# Fitting a minibinder to a SitI3 family protein

How can a small protein cover exposed aromatic rings when acidic side chains lie all around them? Burying nonpolar surface is generally favorable, but burying a charge without a partner is costly. This site on a SitI3 family protein from Paenibacillus poses that problem to a 70-residue minibinder, which faces it with a three-stranded sheet and a helix.

Target sequence: MFYLFFLAANCPFHDVKRMVVDLLEGAEIIADSADELGLTTDAYHLTVTEGGDGVKFRSEDYRVSLDVQMWFDLYDGVDGRLNELMRFIGAVMQRHEGDCLLESNGDTAILLRKEQLVIADDSRLNGTQRFPFEHLGVSYRNDRTNVKFD

Starting binder: MSEKEVLEELERVLEIARENGALKVTFDPSTRPGELVYVDKKTGKERIIYYMAEEEGVRRLRRKVEEIIQ

A model of the two together, with the target as the first chain:
Amino acid sequence: MFYLFFLAANCPFHDVKRMVVDLLEGAEIIADSADELGLTTDAYHLTVTEGGDGVKFRSEDYRVSLDVQMWFDLYDGVDGRLNELMRFIGAVMQRHEGDCLLESNGDTAILLRKEQLVIADDSRLNGTQRFPFEHLGVSYRNDRTNVKFD
Amino acid sequence: MSEKEVLEELERVLEIARENGALKVTFDPSTRPGELVYVDKKTGKERIIYYMAEEEGVRRLRRKVEEIIQ
């Protein structure tokens, strides 16, 4: 299962890469170039890229100016992997105040920050348990993101 | 499904998408999900679908491609 996180970092991409490496101490770097950082943790594989079609189309959909995409491929059988994802996302959100968007499987918006308003929405996810948003460490409102990718 | 069967099904789904107006299809299994860019017939807007080249990912992609065709 995978997640896509889009961020308005509004800084040079090398600063984004440095932040990610600092936040994920001990992660193995597997790719590092001018426009890409790939690394592995115990919970997921992460690829960080600057720009791209996803950044463009999601910026249009939400009327925001996103500039970075993060792809998380969560390892099967790892307990707490969603908690680790939330902790990392929350840490990024604390360091960068820009708009951001988290999508489940690239099609379901579950977390949106727009103009300082943070909305968490697990109402469209399959399952009986709440998504572990409490591990974000960032204040949020439970509501519908209500943006369709028509 | 076996790994071979998953890839064969993916190829079939992507061919259907191309035949039905997909603008761009990319796949790089080492660093990012697959990307399918198409024009939504109802709105005229370009849209993007992300997919994984694994059994559940291909099943989800197939459902989305079938919805595009309809």
């Amino acid at each position: 299962m995978f997640y896509l996180f889009f961020l308005a970092a509004n800084c040079p991409f090398h600063d984004v890469k440095r932040m990610v490496v600092d936040l994920l101490e001990g992660a193995e770097i597997i790719a590092d170039s001018a426009d890409e950082l790939g690394l592995t943790t115990d919970a997921y594989h992460l690829t960080v890229t600057e720009g791209g079609d996803g950044v463009k189309f999601r910026s249009e959909d939400y009327r925001v100016s996103l500039d970075v995409q993060m792809w998380f491929d969560l390892y099967d059988g790892v307990d707490g992997r969603l908690n680790e994802l939330m902790r990392f996302i929350g840490a990024v959100m604390q360091r960068h105040e820009g708009d951001c968007l988290l999508e489940s499987n690239g099609d379901t918006a579950i977390l949106l920050r727009k103009e300082q308003l943070v909305i968490a929405d697990d109402s469209r996810l399959n399952g009986t348990q709440r998504f572990p948003f409490e591990h974000l460490g960032v204040s949020y409102r439970n509501d519908r993101t209500n943006v369709k990718f028509d | 499904m076996s790994e071979k069967e998953v890839l064969e099904e993916l190829e079939r789904v992507l061919e259907i998408a191309r035949e039905n107006g997909a603008l761009k299809v990319t796949f790089d299994p080492s660093t990012r999900p697959g990307e399918l860019v198409y024009v939504d017939k109802k709105t005229g807007k370009e849209r993007i679908i992300y997919y994984m080249a694994e059994e559940e990912g291909v099943r989800r992609l197939r459902r989305k491609v079938e919805e595009i065709i309809q």

All structures and outcomes here are computed by a model, and none is measured in an experiment. Each trial is compared with the reference, the leading design at that point, which is initially the starting binder. Mutations are always in the binder.

## The sheet and its neighboring helix

Trial 1. What happens with aspartate in place of Glu46, on strand 3, and arginine in place of Lys64, on helix 2?

Prediction: essentially no change, so the reference stays. Asp46 meets the target's Phe57 as glutamate does. Arg64 trades a salt bridge with target Asp107 for contact with target Asp150, including a backbone hydrogen bond, while binder Tyr50 leaves target Gly106. These changes may offset one another.

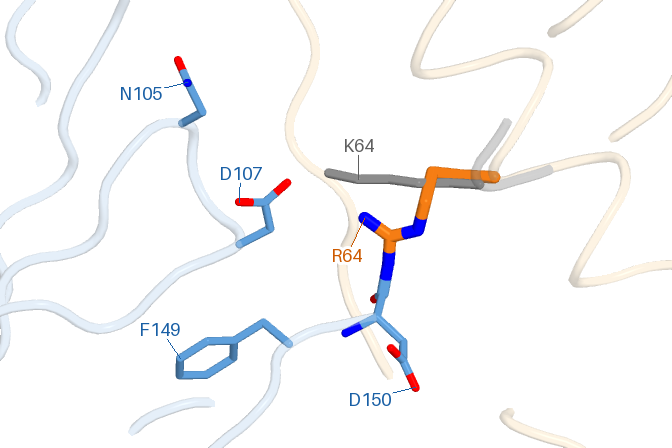
Arginine (orange) in place of Lys64 (gray), with target Asn105, Asp107, Phe149 and Asp150 in blue. Each close-up shows one of several predicted models, with close polar atoms joined by dashes; the description keeps to bonds found in a majority of the models.

Trial 2. How does the sheet respond to histidine in place of Lys24, tyrosine in place of Arg32 and glutamate in place of Ile48?

Prediction: a large loss, and the model cannot place the binder reliably. In the reference, Lys24 and Arg32 form salt bridges with the target's Asp53 and Glu36 respectively, and Ile48 rests on target Asp53 and Phe57. Removing positive charges while adding a negative one plausibly suits this acidic surface poorly, though no single mutation can be blamed.

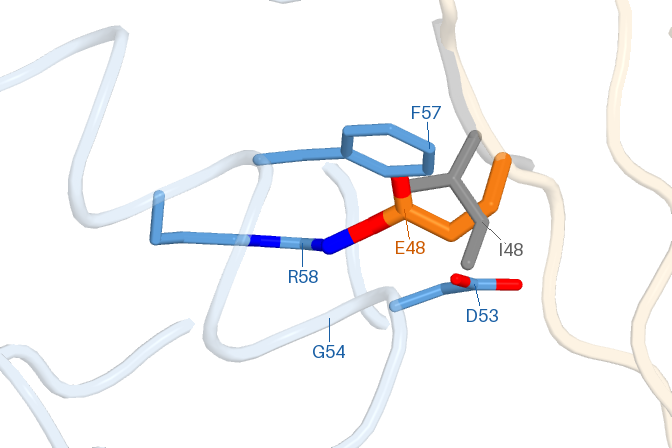
Glutamate in place of Ile48, with target Asp53, Gly54, Phe57 and Arg58.

Trial 3. What does proline in place of Glu46 do on its own?

Prediction: a gain, and this design becomes the reference. Pro46 keeps the contact with target Phe57, while binder Ile48 now reaches target Gly54 and binder Tyr50 reaches target Phe6. A compact, uncharged ring may suit the aromatic partner, and its restricted backbone may help seat strand 3.

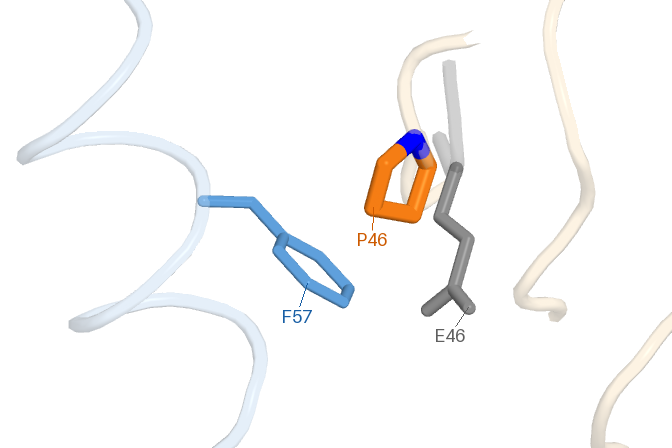
Proline in place of Glu46, with target Phe57.

## Around the target's Trp71 and Asp107

Trial 4. What follows from isoleucine in place of Pro33, methionine in place of Tyr51 and alanine in place of Arg60?

Prediction: about level, and the mutations are set aside. On strand 2, Ile33 keeps target Trp71 and adds target Thr47, while Met51 only grazes the target, as tyrosine does. Ala60 gives up contact with target Asn105 and a salt bridge with target Asp107. Other contacts come and go, including a new salt bridge from binder Arg32 to target Asp73, so compensation is possible.

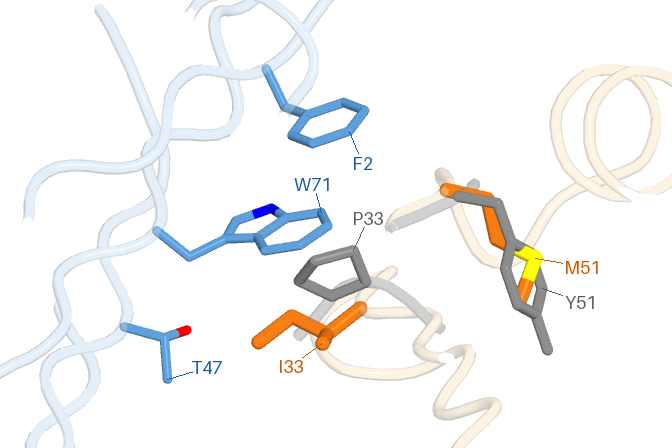
Isoleucine in place of Pro33 and methionine in place of Tyr51, with target Phe2, Thr47 and Trp71.

Trial 5. What about serine in place of Tyr51, on strand 3?

Prediction: the loss is large, with no dependable binding arrangement. Tyr51 merely brushes target Phe2, so its contacts do not explain this. Since methionine is tolerated in trial 4, the position may need a bulky, largely nonpolar side chain to support the binder's own fold.

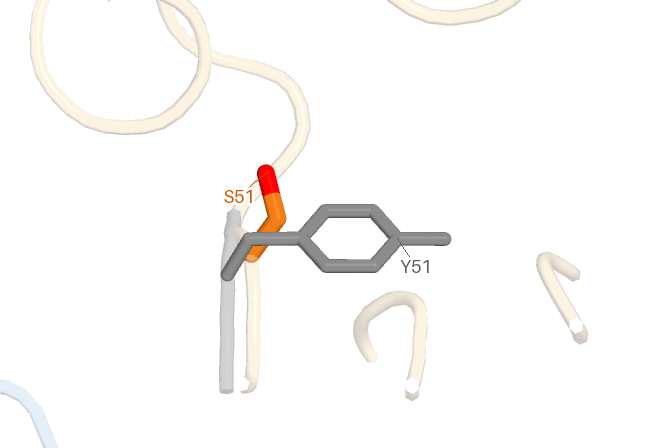
Serine in place of Tyr51, overlaid on the reference's pose, with no target residue near enough to draw.

Trial 6. How does the design fare with asparagine in place of Lys64?

Prediction: a loss. Lys64 lies against target Asp107, whereas Asn64 finds no lasting partner. With arginine tolerated in trial 1, the likely preference is for a long, positive side chain that reaches the target's acidic rim.

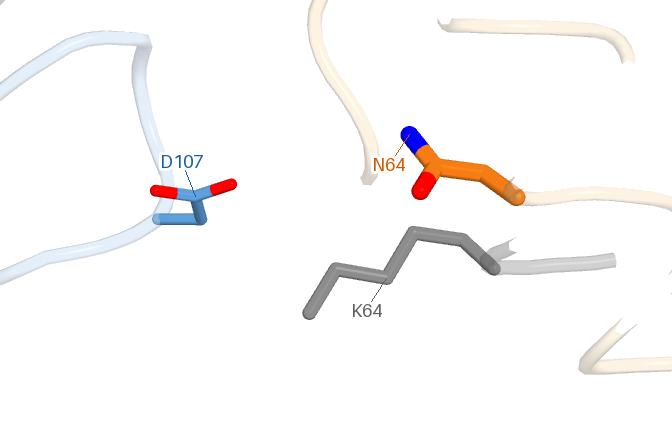
Asparagine in place of Lys64, with target Asp107.

Trial 7. What comes of aspartate in place of Arg32, on strand 2, with glutamine in place of Arg60, on helix 2?

Prediction: together they bring a loss. Arg32 lightly touches target Glu36, Thr49 and Trp71, and Asp32 only skims the tryptophan. Gln60 hydrogen-bonds to target Asn105 but lacks the salt bridge with target Asp107. A more negative binder may be less welcome here, but trial 4 cautions against blaming the missing Arg60 alone.

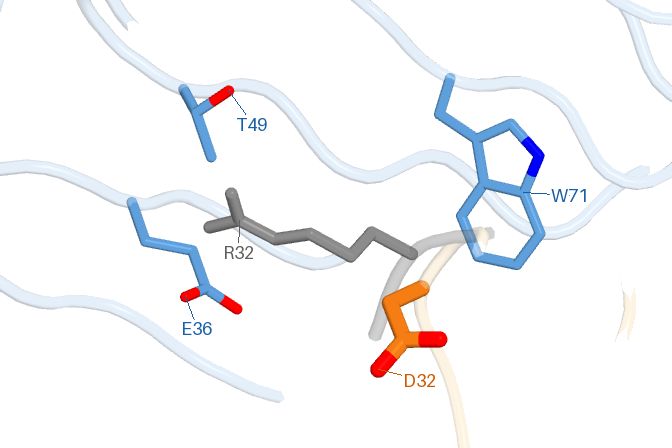
Aspartate in place of Arg32, with target Glu36, Thr49 and Trp71.

## Facing the target's helical stretch

Trial 8. What is the effect of lysine in place of Ile48, on strand 3?

Prediction: a large loss, leaving the binder's placement uncertain. Ile48 covers the target's Asp53, Gly54 and Phe57. Lysine might pair with the aspartate, but it also brings a charge to a partly nonpolar patch near target Arg58. This spot seems to disfavor charge, which also fits the glutamate of trial 2.

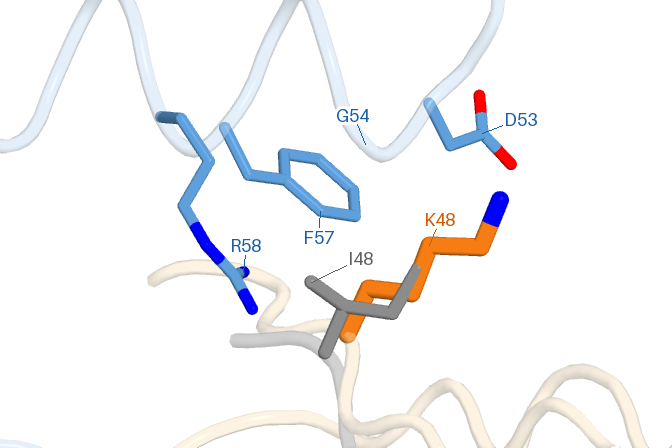
Lysine in place of Ile48, with target Asp53, Gly54, Phe57 and Arg58.

Trial 9. What results from alanine in place of Val37 and leucine in place of Pro46?

Prediction: the pair gives a large loss and no trustworthy complex. Val37 and Pro46 meet target Phe57 from strands 2 and 3. Shrinking one and enlarging the other could spoil the fit around that ring, although their effects are not separated.

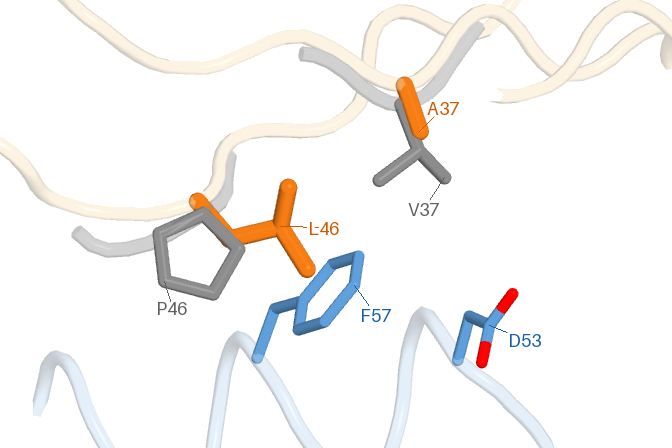
Alanine in place of Val37 and leucine in place of Pro46, with target Asp53 and Phe57.

Trial 10. What happens with alanine in place of Pro33, glutamine in place of Ile48 and leucine in place of Met52?

Prediction: a gain, and all three mutations enter the reference. The binder shifts on the target. Gln48 leaves target Asp53 and Gly54, keeps Phe57 and hydrogen-bonds to target Arg58. Ala33 still meets target Trp71, and Leu52 still meets target Phe2 and Trp71, but binder Pro46 slips off Phe57. Position 48 can apparently hold a neutral polar group that finds a partner, though the credit belongs to the combination.

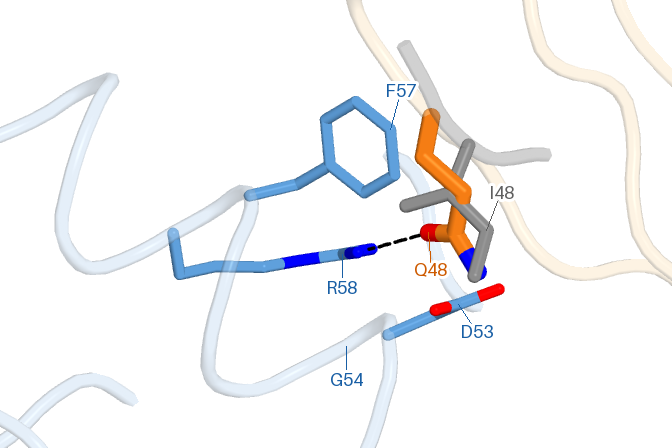
Glutamine in place of Ile48, with target Asp53, Gly54, Phe57 and Arg58.

Trial 11. How do phenylalanine in place of Glu35, on strand 2, and alanine in place of Arg60 work together?

Prediction: a large loss, with no settled position for the binder. In the reference, Glu35 sits near the like-charged target Asp53, and Arg60 engages target Asn105 and Asp107. Both a possible repulsion and a salt bridge are removed, and this trial cannot say which mutation matters.

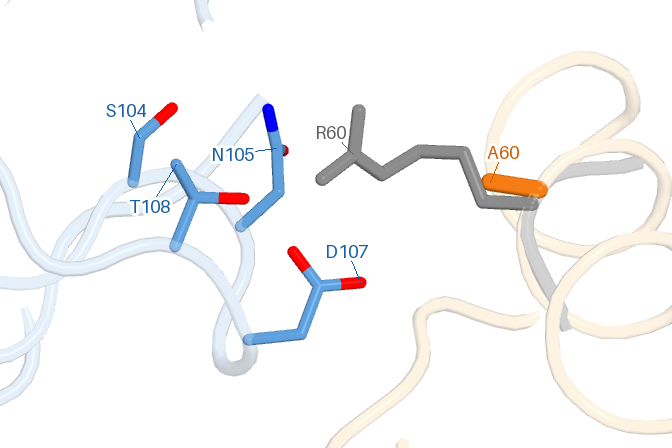
Alanine in place of Arg60, overlaid on the reference's pose, with target Ser104, Asn105, Asp107 and Thr108.

Trial 12. And what about phenylalanine in place of Glu35 alone?

Prediction: again a large loss without a reliable pose, so this mutation suffices to account for trial 11. Relieving the repulsion with target Asp53 looks helpful on paper, and the contacts do not explain the result. A bulky ring may crowd the interface or disturb the binder's sheet.

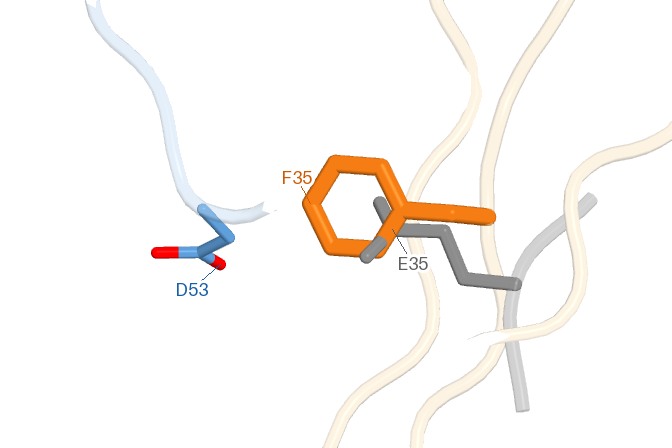
Phenylalanine in place of Glu35, with target Asp53.

## Across the face of the binder's sheet

Trial 13. What follows from glutamine in place of Ala33 and methionine in place of Leu52?

Prediction: a gain, and both carry forward. Gln33 keeps target Trp71 and adds hydrogen bonds to target Thr47 and Asp73, chemistry suited to an aromatic ring with polar neighbors. The restored Met52 touches target Asp73 as well as Phe2 and Trp71. Binder Pro46 regains target Phe57, and binder Tyr50 regains target Phe6. Neither mutation is tested alone.

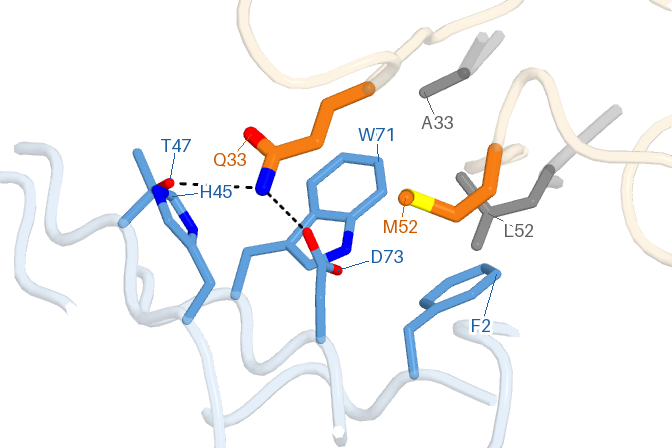
Methionine in place of Leu52 and glutamine in place of Ala33, with target Phe2, His45, Thr47, Trp71 and Asp73.

Trial 14. What does glutamate in place of Thr26 do on strand 1?

Prediction: a large loss. Neither side chain holds a steady contact with the target, so the cause is probably indirect. Binder Gln33 loses its hydrogen bond to target Thr47, and binder Tyr50 leaves target Phe6 while bonding to the backbone of target Gly54. Added negative charge, or the removal of a strand-favoring threonine, may unsettle the fit.

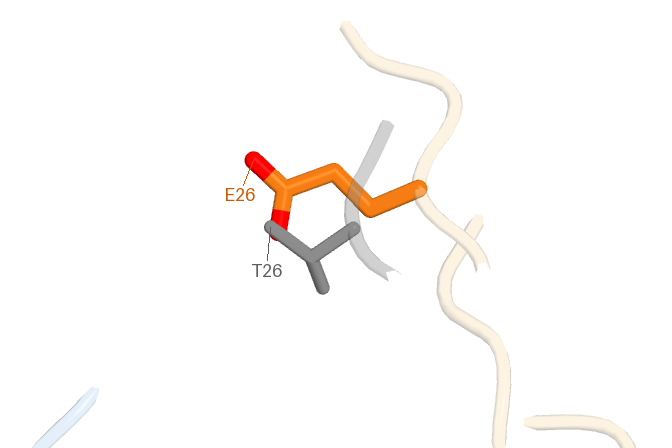
Glutamate in place of Thr26, with no target residue near enough to draw.

Trial 15. How does strand 3 take proline in place of Tyr50 and valine in place of Met52?

Prediction: the loss is large. Tyr50 nestles among the target's Phe2, Leu4, Phe6, Trp71 and Gly106, hydrogen-bonds to target Gln69 and touches target Gly54 and Arg58. Pro50 retains only Phe2, Leu4, Trp71 and Gly106, and Val52 falls short of target Asp73. The smaller pair probably underfills this patch, and proline may also distort the strand.

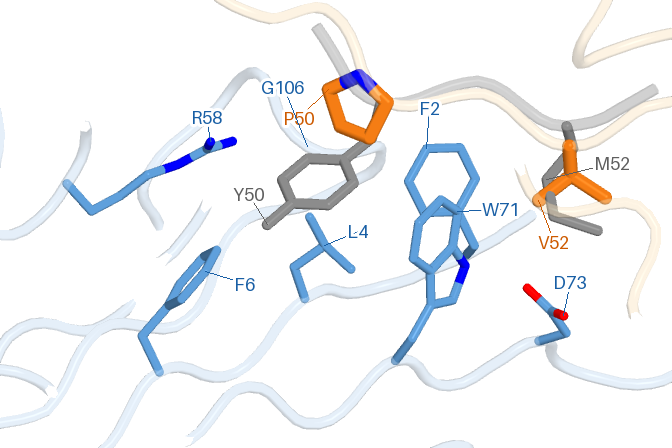
Proline in place of Tyr50 and valine in place of Met52, with target Phe2, Leu4, Phe6, Arg58, Trp71, Asp73 and Gly106.

Trial 16. What changes with arginine in place of Lys24, on strand 1?

Prediction: no appreciable difference, and lysine stays. Either side chain forms the salt bridge with target Asp53, suggesting that the charge matters more than the group carrying it.

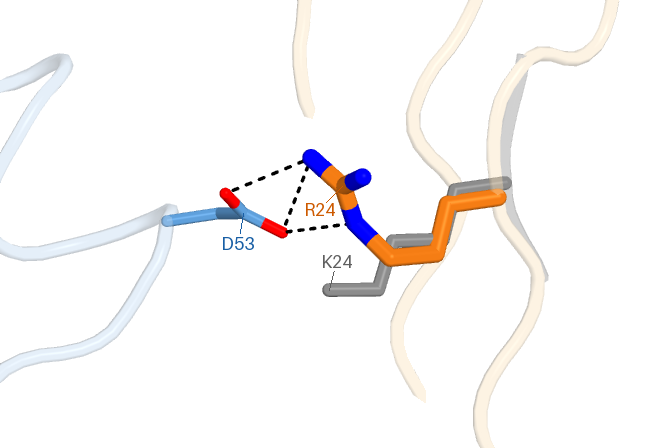
Arginine in place of Lys24, with target Asp53.

Trial 17. What comes of isoleucine in place of Val25 and isoleucine in place of Gln48?

Prediction: a gain, making this the reference. Ile48 gives up the hydrogen bond to target Arg58 and again covers target Asp53, Gly54 and Phe57, while binder Tyr50 withdraws from Gly54 and Arg58. Residue 25, on strand 1, has no steady target contact before or after. Closer nonpolar packing at 48 or firmer support within the binder could be responsible.

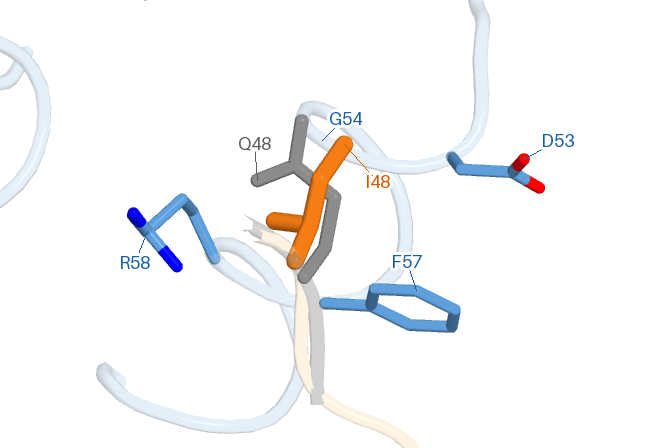
Isoleucine in place of Gln48, with target Asp53, Gly54, Phe57 and Arg58.

Trial 18. What happens with arginine in place of Gln33, valine in place of Ile48 and lysine in place of Arg60?

Prediction: a large loss. Arg33 keeps target Thr47 and Trp71 and forms a salt bridge with target Asp73. However, the shorter Val48 reaches only target Phe57, and Lys60 merely grazes target Asn105 and Asp107. The new salt bridge does not rescue the combination, and the blame cannot be assigned.

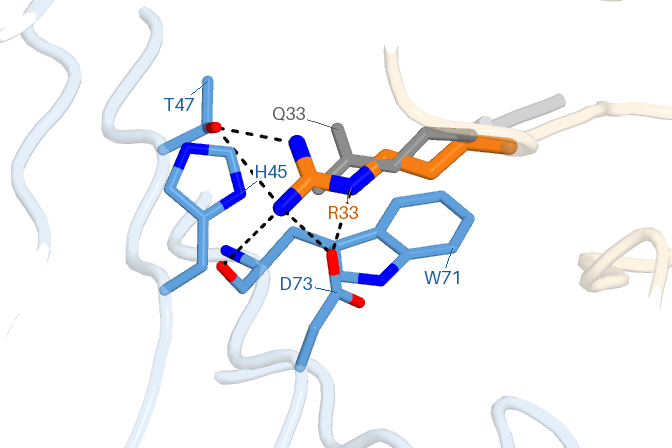
Arginine in place of Gln33, with target His45, Thr47, Trp71 and Asp73.

## What the site asks of a binder

The best design comes from trial 17, a large predicted gain over the start. It carries isoleucine in place of Val25, glutamine in place of Pro33 and proline in place of Glu46.

Final binder: MSEKEVLEELERVLEIARENGALKITFDPSTRQGELVYVDKKTGKPRIIYYMAEEEGVRRLRRKVEEIIQ

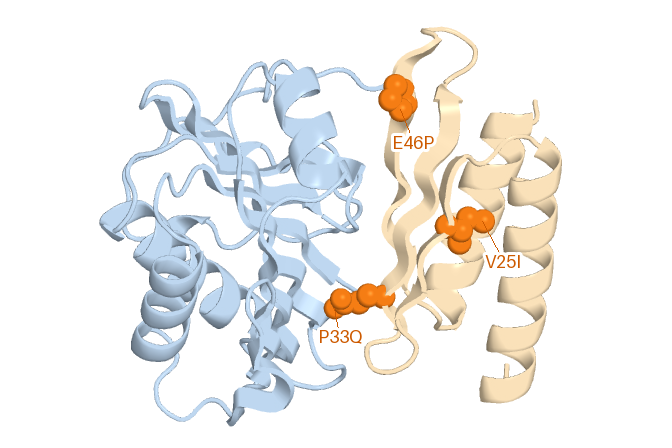
The final complex, with the target pale blue, the binder pale orange and side chains that differ from the start as orange spheres.

The predictions favor a sheet that covers the target's aromatic rings. Binder Tyr50 supplies a large ring for the patch around target Phe2, Leu4, Phe6 and Trp71, plus a hydrogen bond to target Gln69, with nonpolar Met52 alongside. Binder Val37, Pro46 and Ile48 gather around target Phe57, and neutral glutamine is also workable at 48. At binder position 33, glutamine combines contact with target Trp71 and hydrogen bonds to target Thr47 and Asp73.

At the rim, the predictions favor long, positive side chains: lysine or arginine at 24 for target Asp53, and Lys64 for target Asp107. Binder Arg60 also pairs with Asp107, though its own contribution is unresolved.

They argue against charge at binder position 48, shrinking 50 and 52 together, asparagine at 64 and phenylalanine at 35. They also disfavor serine at 51 and glutamate at 26, even though those positions have little or no contact with the target.